The starting design was a 63-residue minibinder directed at an anti-sigma-factor antagonist from Geodermatophilus. All structures and binding changes described here were predicted by computer, not measured.

Target sequence: MPVLSWDAAGPRHGGPQSFQVRIDLVGCRVDLAGHLDRRTVHLLHDAISTLLLTDGDTWVVDASHVTACDPAGIRGLGTAYRRALRHDRRLGLTGAPPFLHQELIRLRLDHHLLDGDRAATVPDPLSV

Starting binder: QIVWRNPDVFIEIRAPPSERDAAFRLARKFFSRVLEGRSEEERRRLVLHASIDPDGILTIRIQ

Predicted structure:
């Protein structure tokens, strides 16, 4: 006799972590929230593809609400940056939380993605 | 204990008048991706809402 009925509690407790995307074609920016990982990185790429339809040459990805990012997510950010460059656009990453900022530094991607001075000047939210 | 509500994908697209067709095409693509693997009841609960503000900016939300 099974002691636990997983289906009685499963869907609500094990629901997927929301990955939310806000695409602002007016400001040429994409806001990300939740887990940026192998399952969700394609949504980032779709958003970036839409920015290519605009005339803006400065793109911003706001990661201030990203709560987790795996190696596929990190590679996805690098891919988005390089894709912007291929099309004569500049992409900067803003609001990266400390864990993501540290990973970008460790992988030597910070000079490319966090060099927002060339793309846009943004407030530094955590500098003290 | 669950702190968050049931899983919904929140997608918001803002577009100027010149990019409205592109915004709707993107919304349809995201709506399709959100519908993959969901039951018919879950599909019926998904809502796409579109509105235009006085400046002509289109906002599309999927929740």
């Amino acid at each position: 006799m099974p002691v636990l009925s997983w289906d009685a509690a499963g869907p609500r407790h094990g629901g997927p972590q929301s990955f939310q995307v806000r695409i602002d074609l007016v400001g040429c920016r994409v806001d990300l929230a939740g887990h940026l990982d192998r399952r969700t990185v394609h949504l980032l790429h779709d958003a970036i593809s839409t920015l290519l339809l605009t005339d803006g040459d400065t793109w911003v990805v706001d990661a201030s609400h990203v709560t987790a990012c795996d190696p596929a997510g990190i590679r996805g950010l690098g891919t988005a940056y390089r894709r912007a460059l291929r099309h004569d656009r500049r992409l900067g990453l803003t609001g990266a939380p400390p864990f993501l900022h540290q990973e970008l530094i460790r992988l030597r991607l910070d000079h490319h993605l966090l060099d927002g001075d060339r793309a846009a000047t943004v407030p530094d939210p955590l500098s003290v | 204990q669950i702190v968050w509500r049931n899983p919904d994908v929140f997608i918001e697209i803002r577009a100027p008048p010149s990019e409205r067709d592109a915004a709707f095409r993107l919304a349809r693509k995201f709506f399709s991706r959100v519908l993959e693997g969901r039951s018919e009841e879950e599909r019926r609960r998904l809502v796409l809402h579109a509105s235009i503000d006085p400046d002509g900016i289109l906002t599309i939300r999927i929740q």

The binder's first strand lay alongside a target strand, with Phe10, Glu12 and Arg14 forming backbone hydrogen bonds to target Val21, Ile23 and Leu25. Its helix rested against a target helix, where binder Leu26 and Phe30 supplied nonpolar contacts and Lys29 and Arg33 formed salt bridges with target Asp46. Each candidate carried substitutions in the binder and was compared with the reference, the best design up to that point.

## Candidate 1: R14K and E19P

R14K with E19P scored far below the starting design. Binder Arg14 had paired with the target backbone and formed a salt bridge with target Asp24, while loop residue Glu19 only grazed the target. Lysine keeps the charge but offers fewer hydrogen bonds, and proline restricts a loop. Either may have mattered, but no reliable pose was obtained.

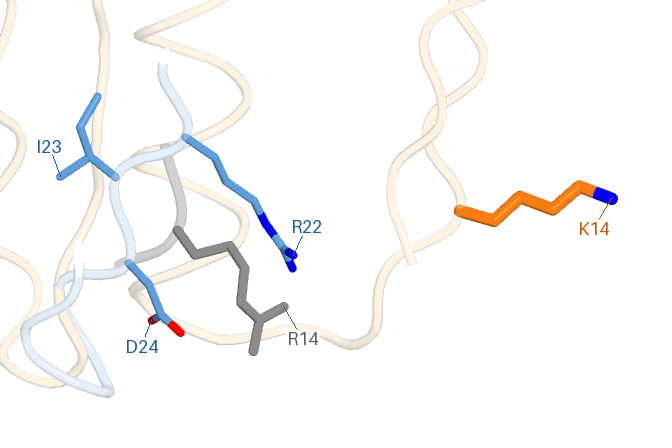
R14K near target Arg22, Ile23 and Asp24, overlaid on the reference pose, with the old side chain gray, the new one orange and target residues blue. Only one of the repeated predictions is pictured each time, with dashes for its possible hydrogen bonds; some don't hold up in repeat predictions, and the text doesn't count them.

## Candidate 2: N6Q and F30V

The combination of N6Q and F30V was expected to reduce affinity. Binder Asn6 had no consistent target contact, whereas Phe30 reached from the helix to target Ile23, Leu43 and Asp46. Valine's branching suits helices poorly, a possible cause, although the candidate could not be placed with confidence.

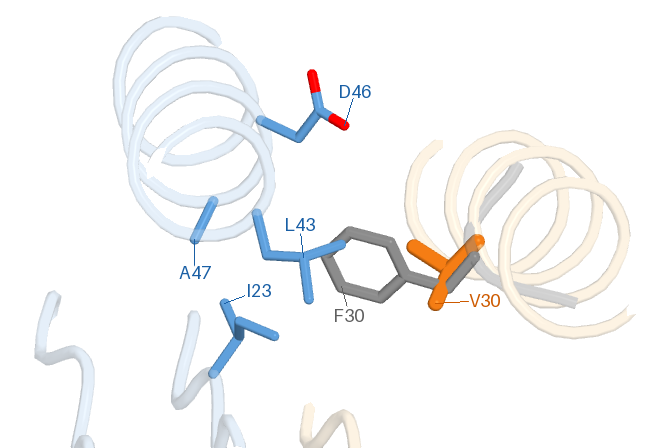
F30V overlaid on the reference pose, with target Ile23, Leu43, Asp46 and Ala47.

## Candidate 3: W4E

W4E scored far above the starting design and became the reference. In a binder loop, Trp4 had made no stable contact, and Glu4 only brushed target Arg39. The pose shifted, however: binder Arg5 gained a backbone hydrogen bond to Arg39, and Pro7 met target Gln17 and Ser18. Replacing a bulky ring with an acid near an arginine may have helped this loop settle.

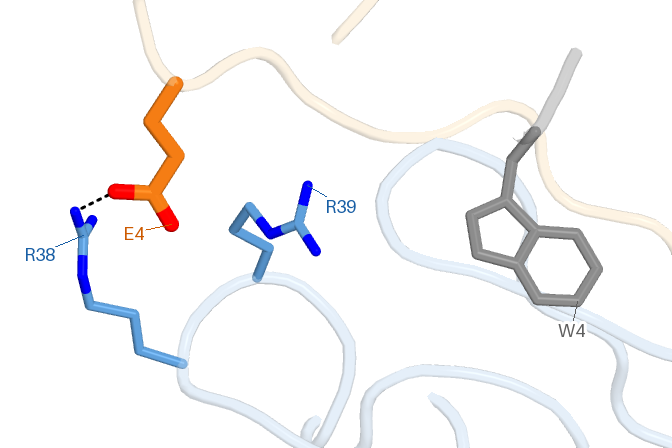
W4E beside target Arg38 and Arg39, with the old binder overlaid on the new pose.

## Candidate 4: I11Y and I57Q

A large loss of affinity was predicted for I11Y with I57Q. Binder Ile11, in the first strand, had lightly touched target Val21 and Ile23, and Ile57, in the third, had rested on target Val26. No dependable pose emerged. Larger or more polar side chains may have fitted these nonpolar surroundings poorly.

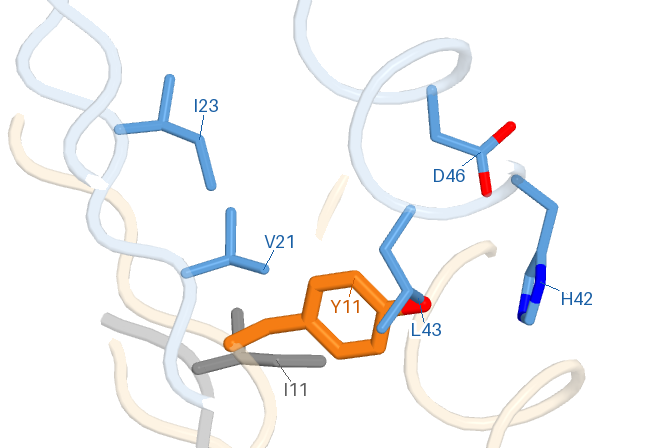
I11Y overlaid on the reference pose, among target Val21, Ile23, His42, Leu43 and Asp46.

## Candidate 5: D8Y and H49W

D8Y with H49W scored below the reference. The binder adopted a different pose, in which Tyr8 lacked the backbone hydrogen bonds that Asp8 had made with target Gln17 and Phe19. Trp49, replacing a marginal histidine in the second strand, lay against target Gln20 and Arg22, apparently without compensating for the lost strand pairing.

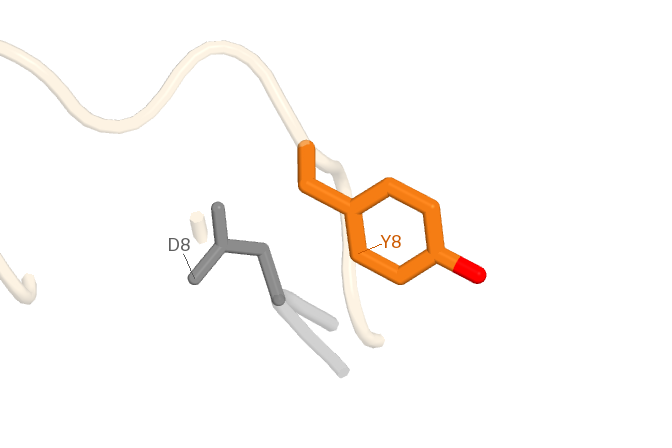
D8Y with the old binder overlaid on the new pose and no target residue near enough to draw.

## Candidate 6: P16L and R61I

Together, P16L and R61I were expected to reduce affinity sharply. Binder Pro16 had contacted target Leu25 and Val26, and leucine kept only Val26. In the third strand, Ile61 lost arginine's faint contact with target Ser5 and Trp6, while binder Phe30 gained target Ala47. These modest changes did not explain so large a drop.

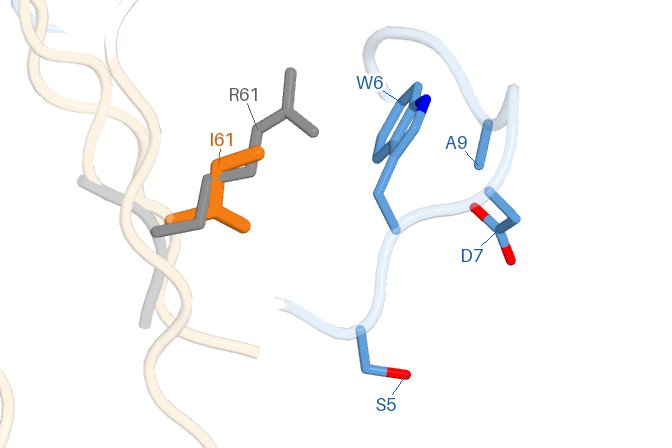
R61I near target Ser5, Trp6, Asp7 and Ala9.

## Candidate 7: R5L

R5L alone scored below the reference. The backbone hydrogen bond from binder residue 5 to target Arg39 disappeared, as did the contact of binder Pro7 with target Ser18. Because the bond did not require arginine's side chain, leucine probably acted indirectly, by altering how the loop sat.

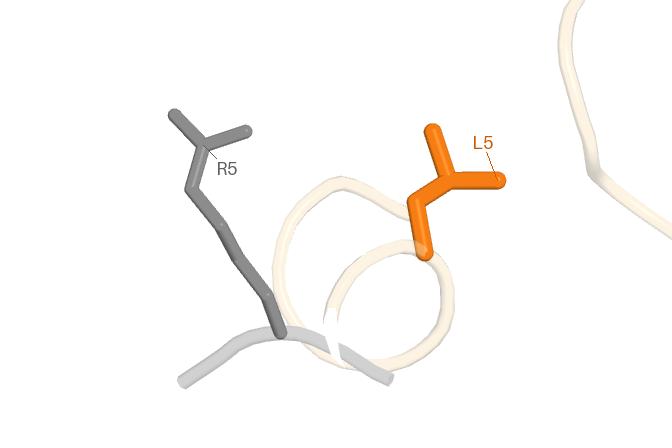
R5L with the old binder overlaid on the new pose and no target residue within drawing range.

## Candidate 8: P7E and V9G

The candidate carrying P7E and V9G scored far below the reference. Binder Pro7 had nestled among target Gln17, Ser18, Arg39 and Thr40, and Val9 had covered target Leu43. The pose was uncertain, but both substitutions add backbone flexibility and glycine removes a nonpolar side chain, which could have loosened the start of the strand.

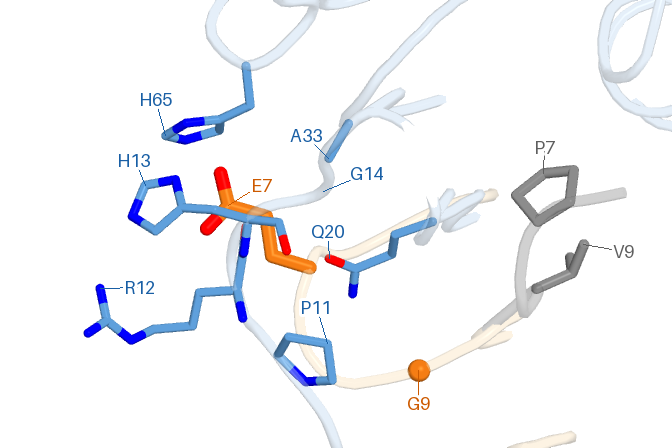
P7E and V9G overlaid on the reference pose, with target residues including Arg12, His13 and Gln20.

## Candidate 9: I13F and R14F

I13F with R14F was expected to reduce affinity greatly. Binder Ile13 had sat against target Ile23, and Arg14 against target Asp24 while bonding to the neighboring backbone. Adjacent aromatic rings may have crowded the paired strands, and a favorable charge was removed, but no trustworthy pose was available to confirm either explanation.

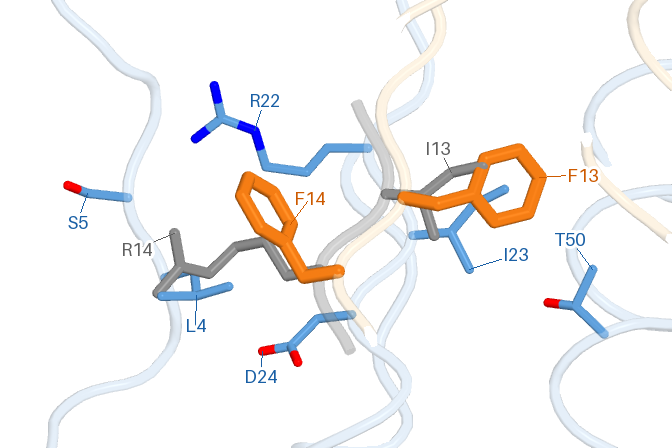
I13F and R14F with target residues including Arg22, Ile23, Asp24 and Thr50.

## Candidate 10: F10Q and F30A

F10Q with F30A scored above the reference and replaced it. Binder Gln10 kept the backbone bonds to target Phe19 and Val21 and the contact with Gln20, a polar neighbor suited to an amide. Ala30 gave up phenylalanine's contacts except for a light touch on target Leu43. Binder Ile11 gained firmer contact with target Val21, while Pro7 lost target Ser18. The strands may have seated more closely, though neither substitution could be credited alone.

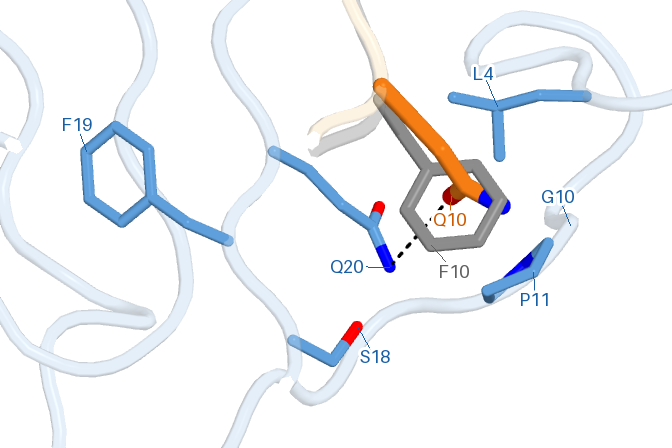
F10Q with target residues including Ser18, Phe19 and Gln20.

## Candidate 11: P7F and H49M

Lower affinity was predicted for P7F with H49M. Binder Phe7 retained proline's contacts with target Gln17 and Arg39 and added Thr40, while neither residue at binder position 49 engaged the target consistently. The contacts did not account for the decline; losing proline's rigidity was one possibility.

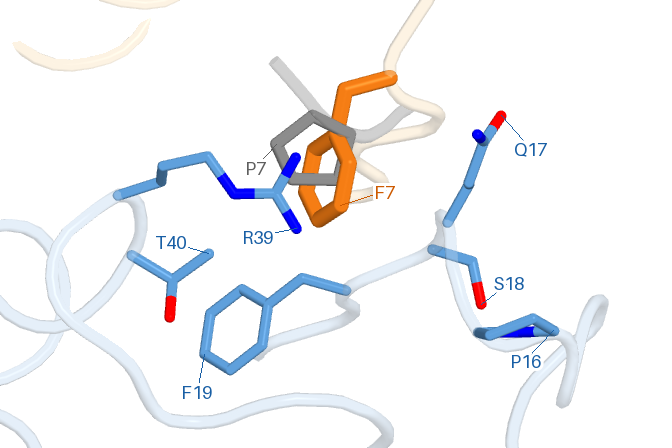
P7F near target residues including Gln17, Arg39 and Thr40.

## Candidate 12: Q10V and R61Y

Q10V with R61Y scored about level with the reference, which was retained. Binder Val10 preserved the strand pairing and the contact with target Gln20, and also reached target His13. Tyr61 remained peripheral, like the arginine before it, and binder His49 picked up target Pro2. Position 10 thus appeared to tolerate polar and nonpolar side chains.

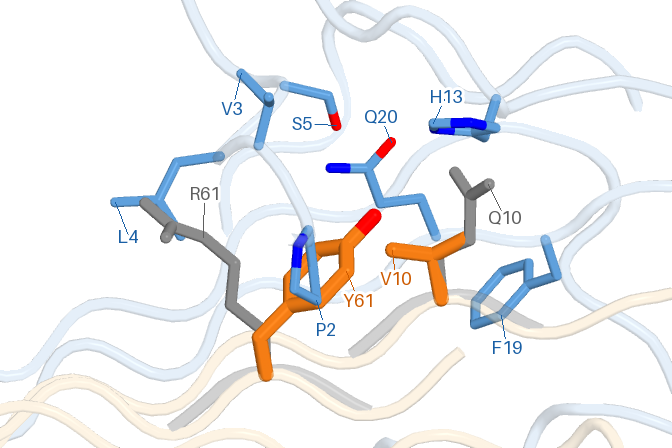
Q10V and R61Y with target residues including Val3, Leu4, His13 and Gln20.

## Candidate 13: E19Q and A22L

E19Q with A22L was expected to enhance affinity, and both were carried forward. Binder Gln19 lay against target Thr54, as glutamate had, but without the charge. In the binder helix, Ala22 had scarcely reached target Thr50, whereas Leu22 covered Thr50 and Leu53. This added nonpolar packing plausibly contributed, although it was not tested separately.

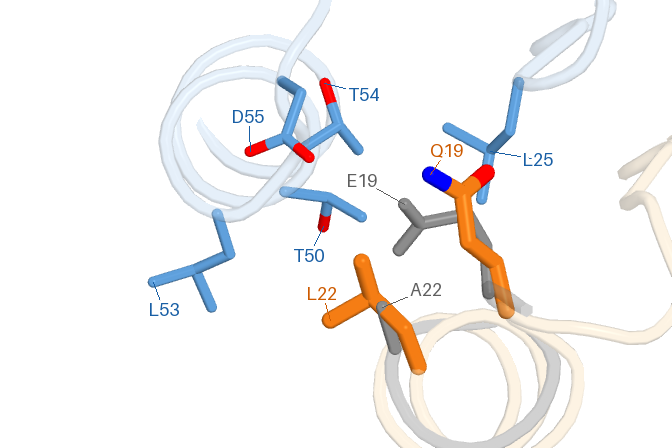
E19Q and A22L near target Leu25, Thr50, Leu53, Thr54 and Asp55.

## Candidate 14: V9I, P16R and A30L

The triple substitution V9I, P16R and A30L scored above the reference and took its place. Binder Ile9 and Leu30 turned glancing contacts with target Leu43 into full ones, and Leu30 also reached target Asp46. Arg16 kept target Val26 but not Leu25, which binder Gln19 now touched and engaged through a hydrogen bond to its backbone. Binder Ile57 lost Val26. Fuller burial of Leu43 was a plausible, though not isolated, source of the gain.

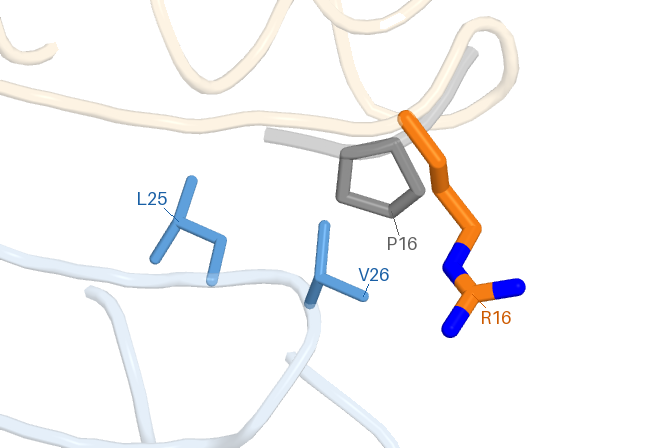
P16R beside target Leu25 and Val26.

## Candidate 15: R5F and R16W

R5F with R16W scored below the reference. Binder Phe5 kept the backbone bond to target Arg39, Trp16 stayed against target Val26, and binder Ala15 gained target Leu25. The contacts offered no explanation, though exchanging two loop charges for partly exposed rings may have been unfavorable.

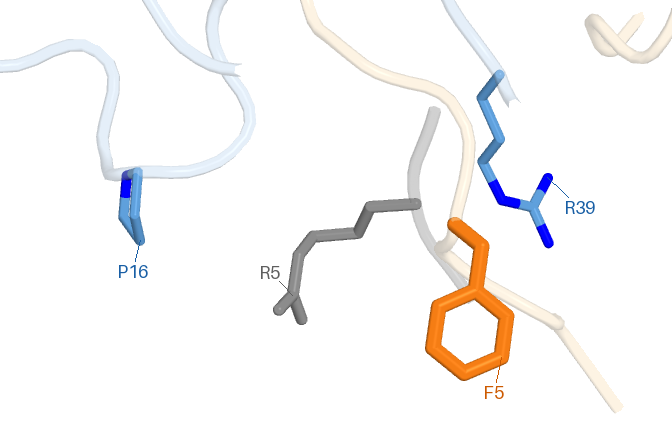
R5F near target Pro16 and Arg39.

## Candidate 16: E12P and I13L

E12P with I13L was expected to reduce affinity severely, and its pose was unresolved. Binder Glu12 had formed backbone bonds with target Val21 and Ile23, and Ile13 had leaned on Ile23. Proline lacks a backbone amide hydrogen and distorts strands, making it the likelier cause, although leucine may have contributed.

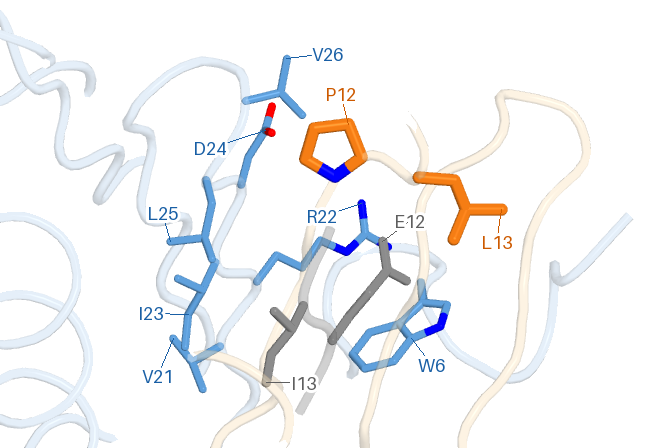
E12P and I13L overlaid on the reference pose, with target Trp6 and Val21 through Val26.

## Candidate 17: I2W and R16Y

I2W with R16Y scored below the reference. Binder position 2 had no persistent target contact before or after, and Tyr16 met only target Val26, as arginine had. An aromatic residue at position 16 again gained no new partner, but the contacts left the decline unexplained.

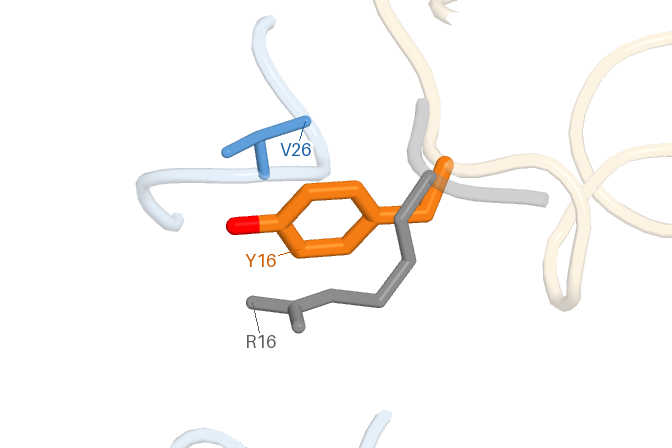
R16Y beside target Val26.

## Candidate 18: R5A and E12A

R5A with E12A left predicted affinity essentially unchanged, and the reference stood. Despite a shift in pose, both alanines preserved their backbone hydrogen bonds. Binder Ala12 kept target Trp6 but lost Arg22, and Ile13 gained target Leu25. These positions appeared to contribute mainly through their backbones.

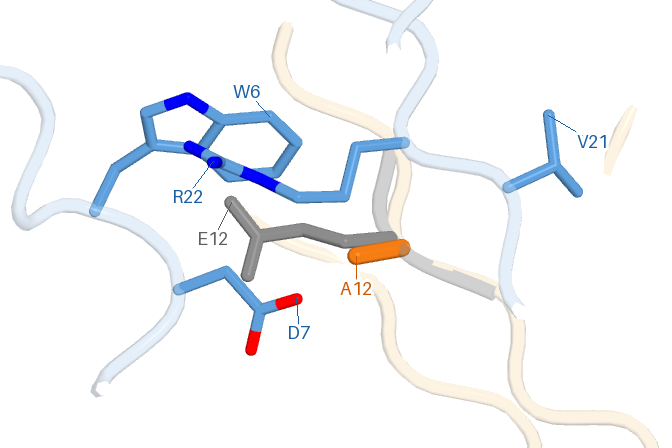
E12A near target Trp6, Asp7, Val21 and Arg22.

## Final design and target preferences

Candidate 14 was the best overall, scoring far above the starting design with a confidently predicted interface. It carried W4E, V9I, F10Q, P16R, E19Q, A22L and F30L.

Final binder: QIVERNPDIQIEIRARPSQRDLAFRLARKLFSRVLEGRSEEERRRLVLHASIDPDGILTIRIQ

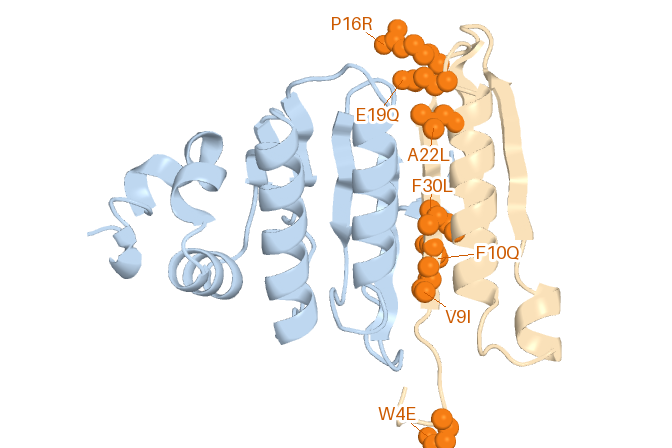
The final complex, with the target pale blue, the binder pale orange and side chains that differ from the start shown as orange spheres.

The predictions favored an unbroken binder strand, with positions 8, 10, 12 and 14 bonded to the target backbone from Gln17 to Leu25. Glutamine or valine served at position 10, and glutamate or alanine at 12. Aliphatic side chains lined the nonpolar surface: binder Ile11 and Ile13 against target Val21 and Ile23, Ile9 and Leu30 over target Leu43, and Leu22 and Leu26 around target Thr50.

Polar contacts bordered this patch, with binder Arg14 beside target Asp24, Gln19 at the backbone of target Leu25, and Lys29 and Arg33 paired with target Asp46, although the last two were never varied. Near target Arg39, the predictions favored binder Pro7 and glutamate over tryptophan at position 4, the only gain traced to a single substitution.

They disfavored proline or glycine in the pairing strand, new aromatic rings along it, and large hydrophobic residues at binder loop positions 5 and 16. Apart from R5L, these cautions rested on combined substitutions.